Mutating a helical minibinder against a bacterial Fur family regulator

The starting design is a 68-residue minibinder that rests its second and third helices, and the loop before the second, against a bacterial Fur family transcriptional regulator. It covers one face of the target's N-terminal helix and reaches into the nearby loops.

Target sequence: MVRRETKQRQFVLGAVLARSDHPTADMIFNDVHKQDPKISHGTVYRNLNLLCGEGLISHVRVPGADRYDLRTDLHCHIFCVRCRKVTDAPHPYKPYLDEETAKLSGYKIIRHRLIFEGICPECRNEDTAALAYSVIAPGGGRKKETKEFGTR

Starting binder: MSEEEEEEVEELAKDVEEIAEEVDKDDDDYFIEVYKILKERLIAKGNKNAYEYIRLFRPFLFALILSQ

The two are predicted to dock like this:
């Protein structure tokens, strides 16, 4: 089963490369499981860690479950607090923050990680549509439905 | 697609073909080795859109996995 374990590593890498939505390990597992129904979650986690250690993919630390990214260059991310989607931030990595922090702290700074937290365009559009419906509705008292609709 | 972007895509496709031919097709890590070399070449060129080009070729890279 040496050949099967080698294939499992390739399937895990391929599953990460096939996505641009910063998948969790569970999402990767579901994709690989379709091709290897006997693969365990533990095997998928182990292979993700090996691939990160080899510099082929990277870890993205966000609230909740960690994500995985085919990009290994330093860059920033945006986390949607509503739908929990992760996207690449257009904001470039700022090496001067590392330099300034080293100067002020006396630490040797290796890197920083930056996550913006906000509300994605899709979730913002749902809020706008729900609010517009609430304003149009007779009686004007349906804000509870709009509010609960937007909190999930 | 701009004319410059079309040339970069064509050059990338040629690079993938060269790498795929150089790596031992019987190697258990064939896909991973192709991907490593491709990534190193793209980073070495300093192309700021390197990962977007890798994503553009995702179907080709995925086909290499399935052909194993």
């Amino acid at each position: 089963m040496v050949r099967r374990e080698t294939k499992q590593r390739q399937f895990v890498l391929g599953a990460v490369l096939a996505r641009s939505d910063h998948p969790t390990a569970d999402m990767i597992f579901n994709d690989v499981h379709k091709q290897d129904p006997k693969i365990s979650h533990g095997t998928v986690y182990r292979n993700l860690n090996l691939l990160c250690g080899e510099g082929l993919i990277s870890h993205v630390r966000v609230p909740g479950a960690d994500r995985y990214d085919l990009r290994t260059d330093l860059h920033c991310h945006i986390f949607c607090v509503r739908c929990r989607k992760v996207t690449d931030a257009p904001h470039p990595y700022k090496p001067y923050l590392d330099e300034e922090t080293a100067k002020l702290s006396g630490y040797k700074i290796i890197r920083h990680r930056l996550i913006f937290e906000g509300i994605c365009p899709e979730c913002r559009n749902e809020d706008t549509a729900a609010l517009a419906y609430s304003v149009i509705a007779p009686g004007g008292g349906r804000k509870k439905e709009t509010k609960e609709f937007g909190t999930r | 697609m701009s004319e410059e972007e079309e040339e970069e895509v064509e050059e990338l496709a040629k690079d993938v073909e060269e790498i795929a031919e150089e790596v031992d097709k019987d190697d258990d890590d064939y896909f991973i080795e192709v991907y490593k070399i491709l990534k190193e070449r793209l980073i070495a060129k300093g192309n700021k859109n390197a990962y977007e080009y890798i994503r553009l070729f995702r179907p080709f890279l995925f086909a290499l996995i399935l052909s194993q």

Every structure and outcome here comes from prediction, not from measurement. Each mutant is compared with the parent sequence, meaning the best design so far, and mutated positions always belong to the binder.

The first mutant combines K to Y at position 39 with Y to Q at position 51. Both old residues hydrogen bond to target T72; K39 also bonds to the target's G55 backbone, while Y51 lies against its L70, R71 and D73. The pair is predicted to impair binding. No reliable pose emerges, and either mutation could be disrupting the hold around T72.

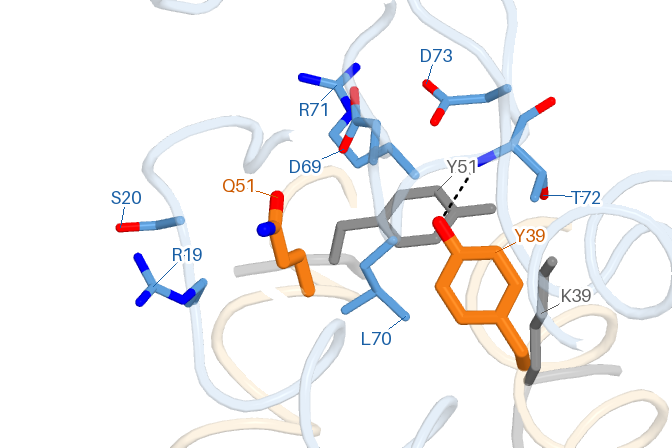
K to Y at 39 and Y to Q at 51 near target L70 to D73, with old side chains gray, new ones orange and target residues blue. The close-ups each come from a single predicted structure, whose polar contacts are dashed; the discussion ignores those that don't recur across predictions.

Next come F to L at position 31, where the ring touches target Q10 and L13, and Y to I at position 51, beside the target's T72 loop. The calculation disfavors this mutant and cannot place it with confidence. Lost aromatic surface at either site may be responsible.

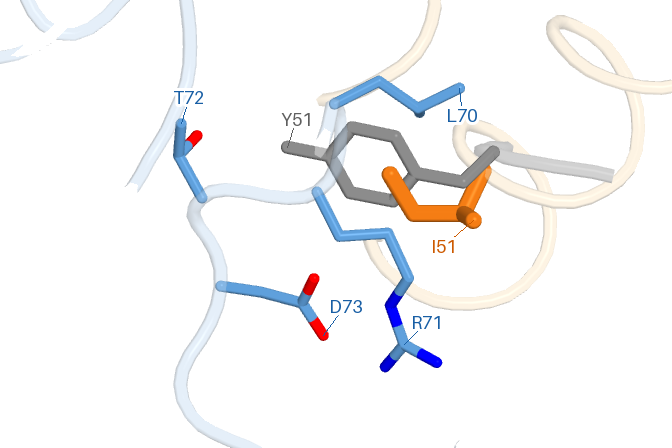
Y to I at 51, overlaid on the parent's pose beside target L70 to D73.

Y to V at position 35 is paired with R to V at position 55. The tyrosine covers target L13, L17 and L56, and the arginine leans on target S20 and L70. Predicted binding is impaired, and the pose is uncertain. Valine is short and a poor helix former, which could matter at either position.

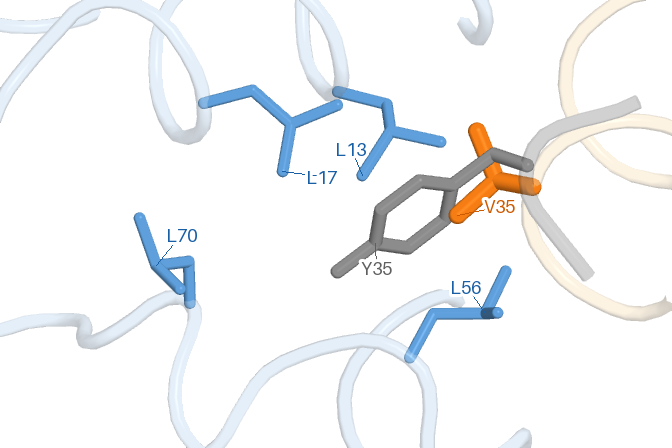
Y to V at 35, with target L13, L17, L56 and L70.

R to K at position 55, on its own, keeps a positive charge beside target S20 and L70. The calculation is indifferent, so the parent sequence stays. Lysine touches only L70, suggesting that the S20 contact is dispensable here.

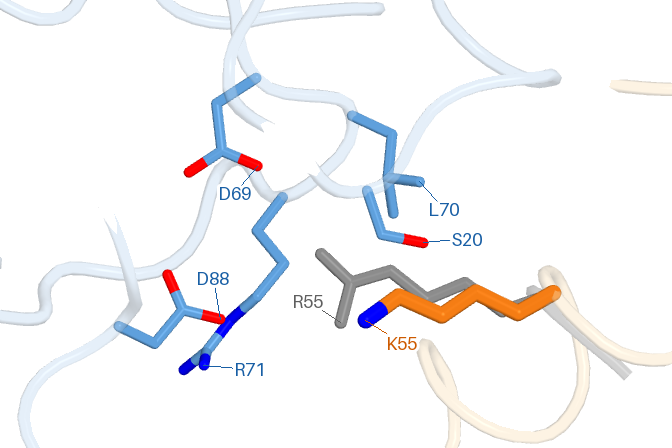
R to K at 55, near target S20, D69 and L70.

I to L at position 65 reshapes a side chain that rests on target F11. This is predicted to improve binding and becomes the parent sequence. Leucine reaches target Q10 as well as F11, while binder F31, I32 and R58 gain contacts along the same target helix. Moving the branch outward probably lets the surfaces settle closer together.

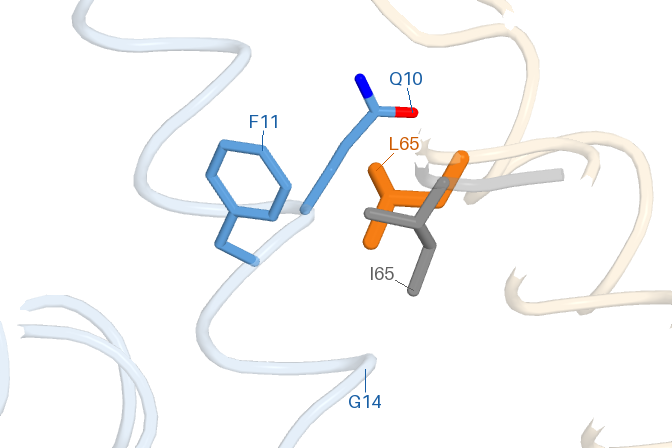
I to L at 65, with target Q10, F11 and G14.

D to S at position 28 alters a loop residue that touches target T6 and makes a backbone hydrogen bond to target Q10. It is strongly disfavored by the calculation, which finds no dependable pose. Serine has the same backbone, so the side chain seems to matter, perhaps by shaping the loop or complementing target R3, its salt bridge partner in the starting design.

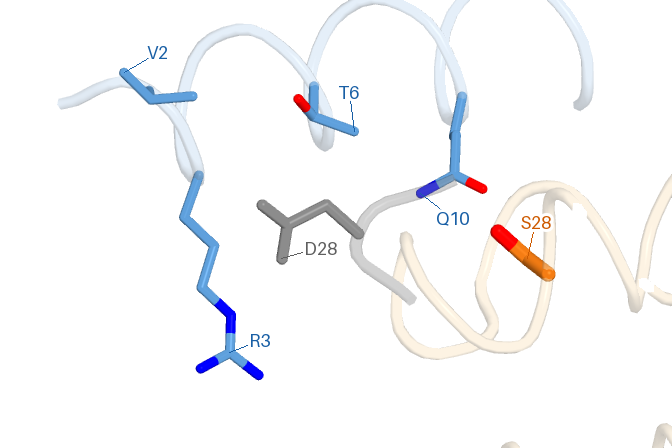
D to S at 28, overlaid on the parent's pose near target R3, T6 and Q10.

D to L at position 28 comes with K to Y at position 39, replacing the aspartate by target T6 and the lysine bonded to target G55 and T72. Together they are predicted to impair binding. Without a trustworthy pose, the loss of charged, hydrogen-bonding groups is only a plausible explanation.

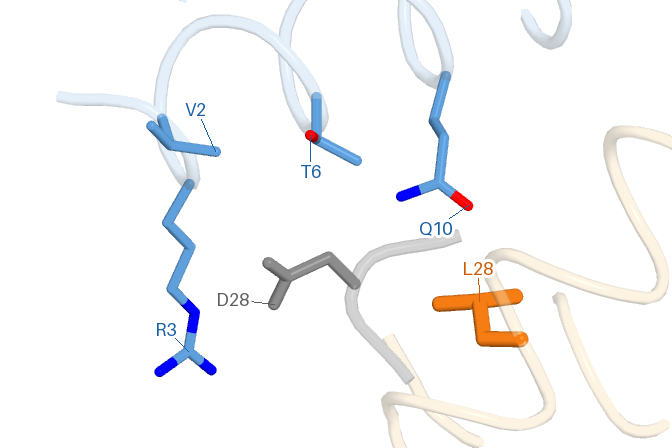
D to L at 28, overlaid on the parent's pose near target R3, T6 and Q10.

Another mutant joins D to L at position 28 with L to H at position 65, where leucine meets target Q10 and F11. The predicted impairment is large, and the placement is unresolved. Besides removing the aspartate, it puts a more polar group in what looks like a hydrophobic site.

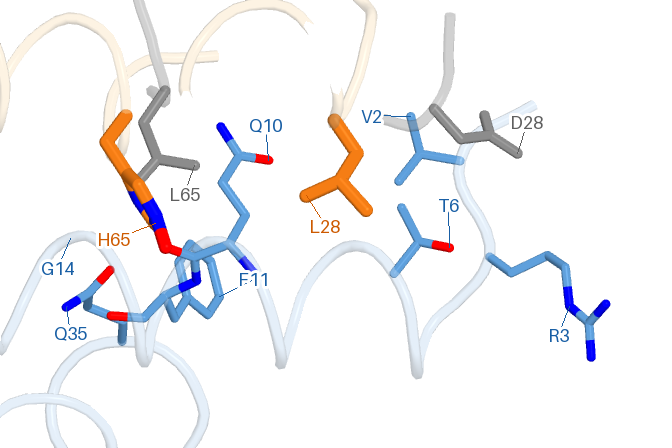
D to L at 28 and L to H at 65, with target R3, T6, Q10 and F11.

I to L at position 32 and Y to K at position 35 change residues lying on target R9 and Q10, and on target L17 and L56, respectively. The calculation heavily disfavors the pair and yields no clear pose. A charge among the target's leucines is a likely cost, though position 32 may contribute.

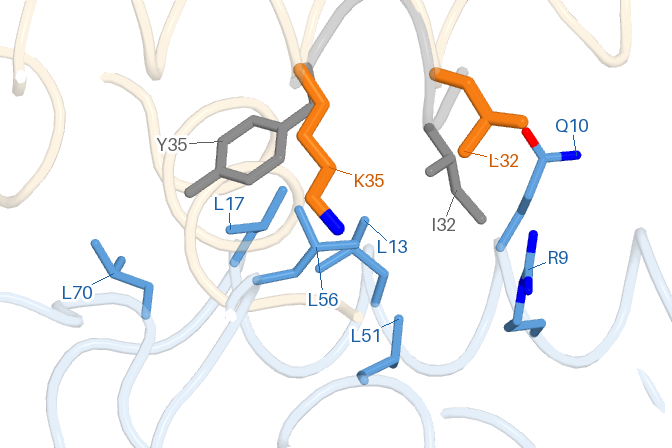
I to L at 32 and Y to K at 35, overlaid on the parent's pose near target R9, Q10, L17 and L56.

Y to E at position 51 replaces the ring that lies along target L70, R71 and D73 and bonds to T72. This single mutation is predicted to impair binding severely. No convincing complex is modelled, but glutamate would give up the flat packing surface and bring a negative charge near target D73.

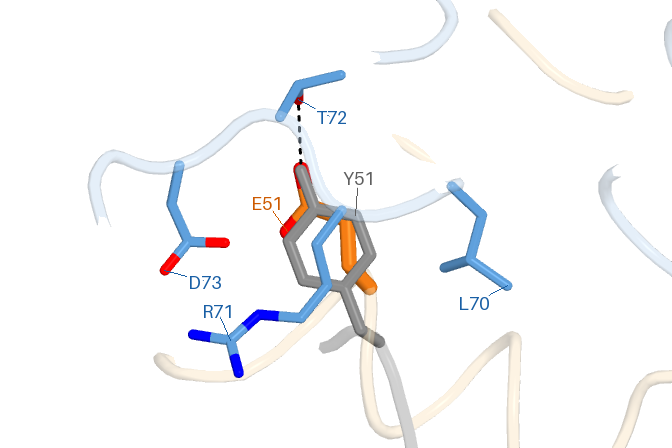
Y to E at 51, with target L70 to D73.

F to L at position 62 changes a residue that touches target G14 in the starting design but has no consistent contact in the parent sequence. The calculation favors it strongly, and it is carried forward. Leucine sits against target G14 and A18, and binder R58 gains a hydrogen bond to target S20. Glycine and alanine leave a shallow hollow on a helix, which leucine apparently fits better than a rigid ring.

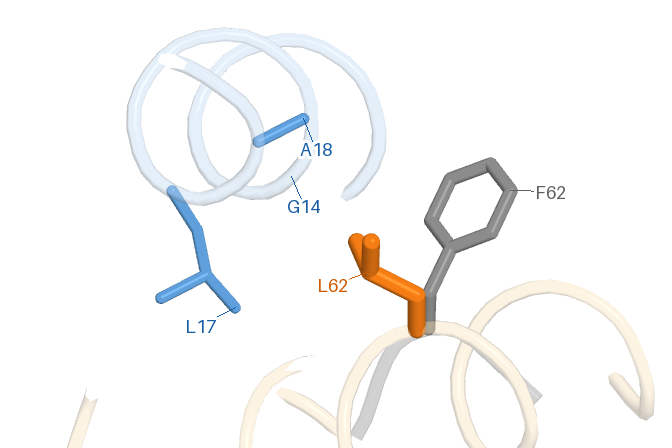
F to L at 62, with target G14, L17 and A18.

Y to F at position 51 removes the hydroxyl from the tyrosine bonded to target T72. Predicted binding is essentially unchanged, and tyrosine stays. Phenylalanine loses the hydrogen bonds but still lies on target L70, R71 and D73, so the ring appears to supply most of this position's value.

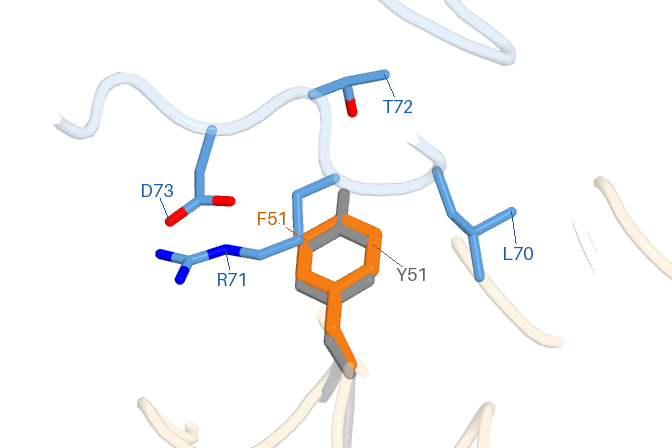
Y to F at 51, with target L70 to D73.

Y to W at position 35 enlarges the ring over target L13, L17 and L56. This mutant is disfavored by the calculation. Tryptophan keeps those contacts, adds target L70 and bonds to the L56 backbone, while binder Y51 loses its bonds to target T72. The bulk may displace Y51, but phenylalanine at 51 does without those bonds, so the contacts do not fully explain the result.

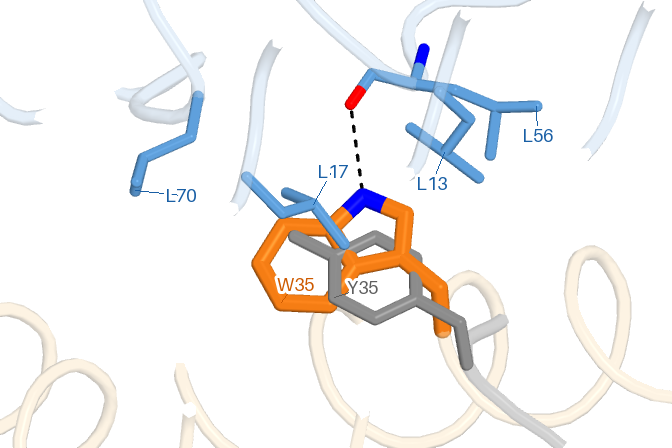
Y to W at 35, with target L13, L17, L56 and L70.

D to L at position 29 replaces the salt bridge partner of target R9, and K to R at position 36 changes a residue touching target L56. Binding is predicted to improve, and both enter the parent sequence. Leucine now meets target T6, arginine stays on L56, and binder Y30 gains a backbone hydrogen bond to target Q10. The loop may seat better, but neither mutation can be credited alone.

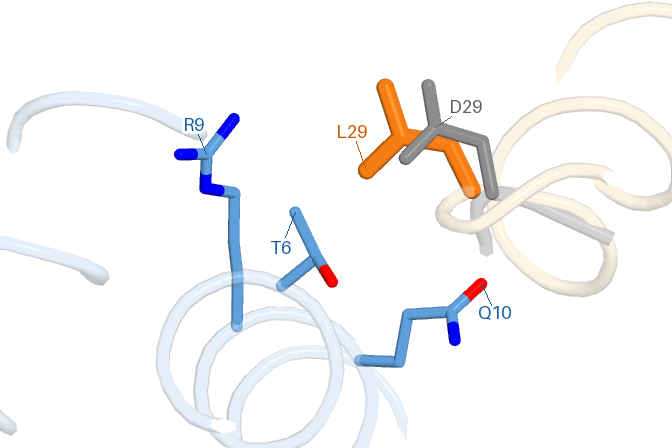
D to L at 29, with target T6, R9 and Q10.

L to M at position 29, beside target T6, is combined with Y to R at position 35, over target L13 and L56. The calculation disfavors this sharply and leaves the pose undetermined. As with lysine, a charge on the leucine patch is the likelier culprit, although it is not tested separately.

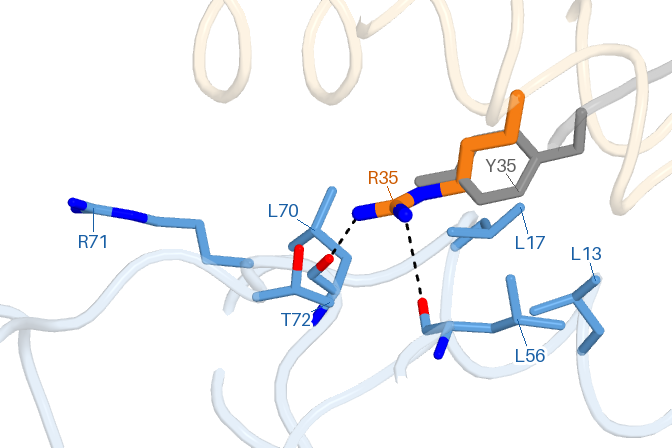
Y to R at 35, near target L13, L17, L56 and L70.

L to F at position 29 again varies the contact with target T6, while L to Q at position 66 changes a residue that only grazes target F11 and Q35. The prediction is about level, and neither is kept. Phenylalanine still meets T6, glutamine skims Q35, and binder R36 gains a salt bridge to target E54. Both positions seem fairly tolerant.

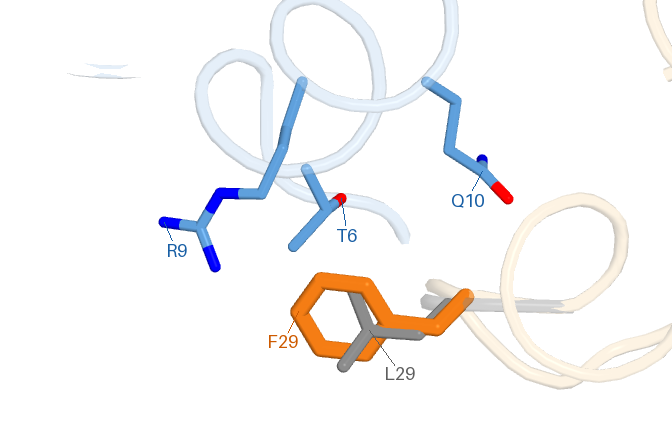
L to F at 29, with target T6, R9 and Q10.

E to K at position 52, which has no regular target contact, accompanies R to A at position 58, whose arginine bonds to target S20 and the backbone of L17 and A18. The calculation favors the pair, making it the parent sequence. Lysine also lacks a lasting contact, but alanine rests on target L17, binder F31 reaches target G14 and L17, and binder R55 bonds to the target's R19 backbone. A small residue may let the helices approach, though the charge reversal at 52 could also help.

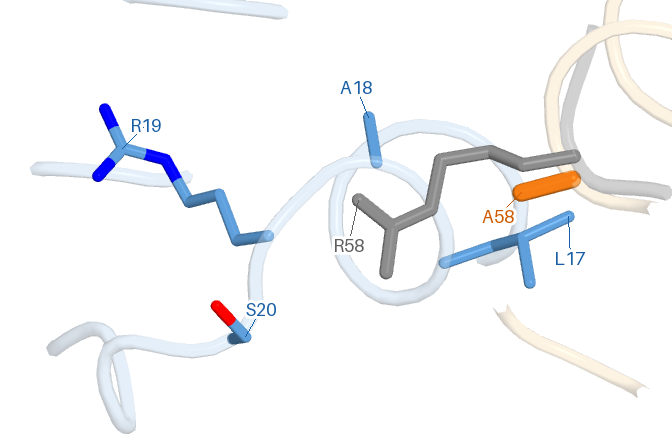
R to A at 58, with target L17 to S20.

E to K at position 7, with no stable target contact, is tried with R to K at position 55, which touches target S20 and bonds to the R19 backbone. The predicted effect is neutral, so the parent sequence stands. Binder K7 stays out of the interface, and K55 bonds to the backbone of target L17 and R19, again suggesting that either basic residue serves.

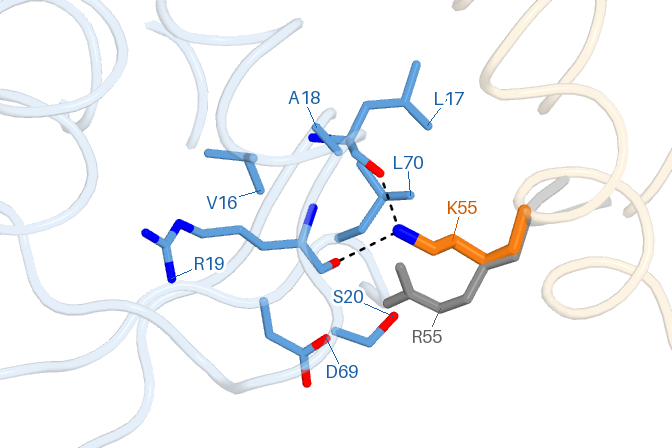
R to K at 55, near target L17, R19 and S20.

The best design overall therefore carries L29, R36, K52, A58, L62 and L65. The calculation favors it far above the start and models its interface with confidence.

Final binder: MSEEEEEEVEELAKDVEEIAEEVDKDDDLYFIEVYRILKERLIAKGNKNAYKYIRLFAPFLLALLLSQ

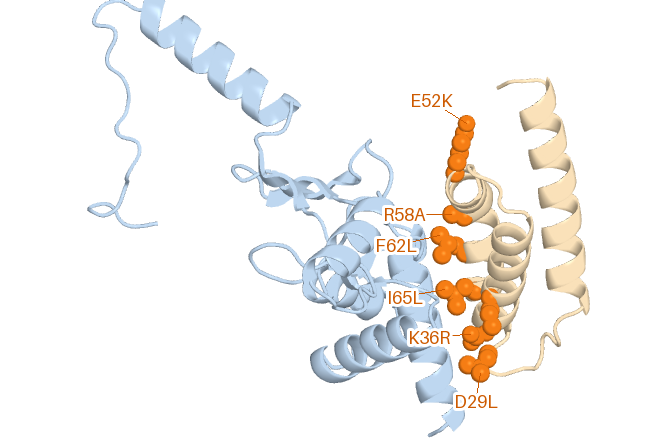
The final complex, with the target pale blue, the binder pale orange and side chains that differ from the start as orange spheres.

Against this target, the predictions favor compact hydrophobic side chains along its N-terminal helix: leucine at binder 62 over target G14 and A18, leucine at 65 against target Q10 and F11, and probably alanine at 58 on target L17. Binder F31 and I32 line the same helix and K39 holds target T72, though none of the three is mutated alone. The calculation also prefers tyrosine at 35 on the target's leucine patch, tyrosine or phenylalanine at 51, and aspartate at 28. It accepts arginine or lysine at 55, and leucine or phenylalanine at 29 alongside arginine at 36. It argues against replacing D28, removing the ring at 51, and putting tryptophan or, most likely, a charged or short side chain at 35.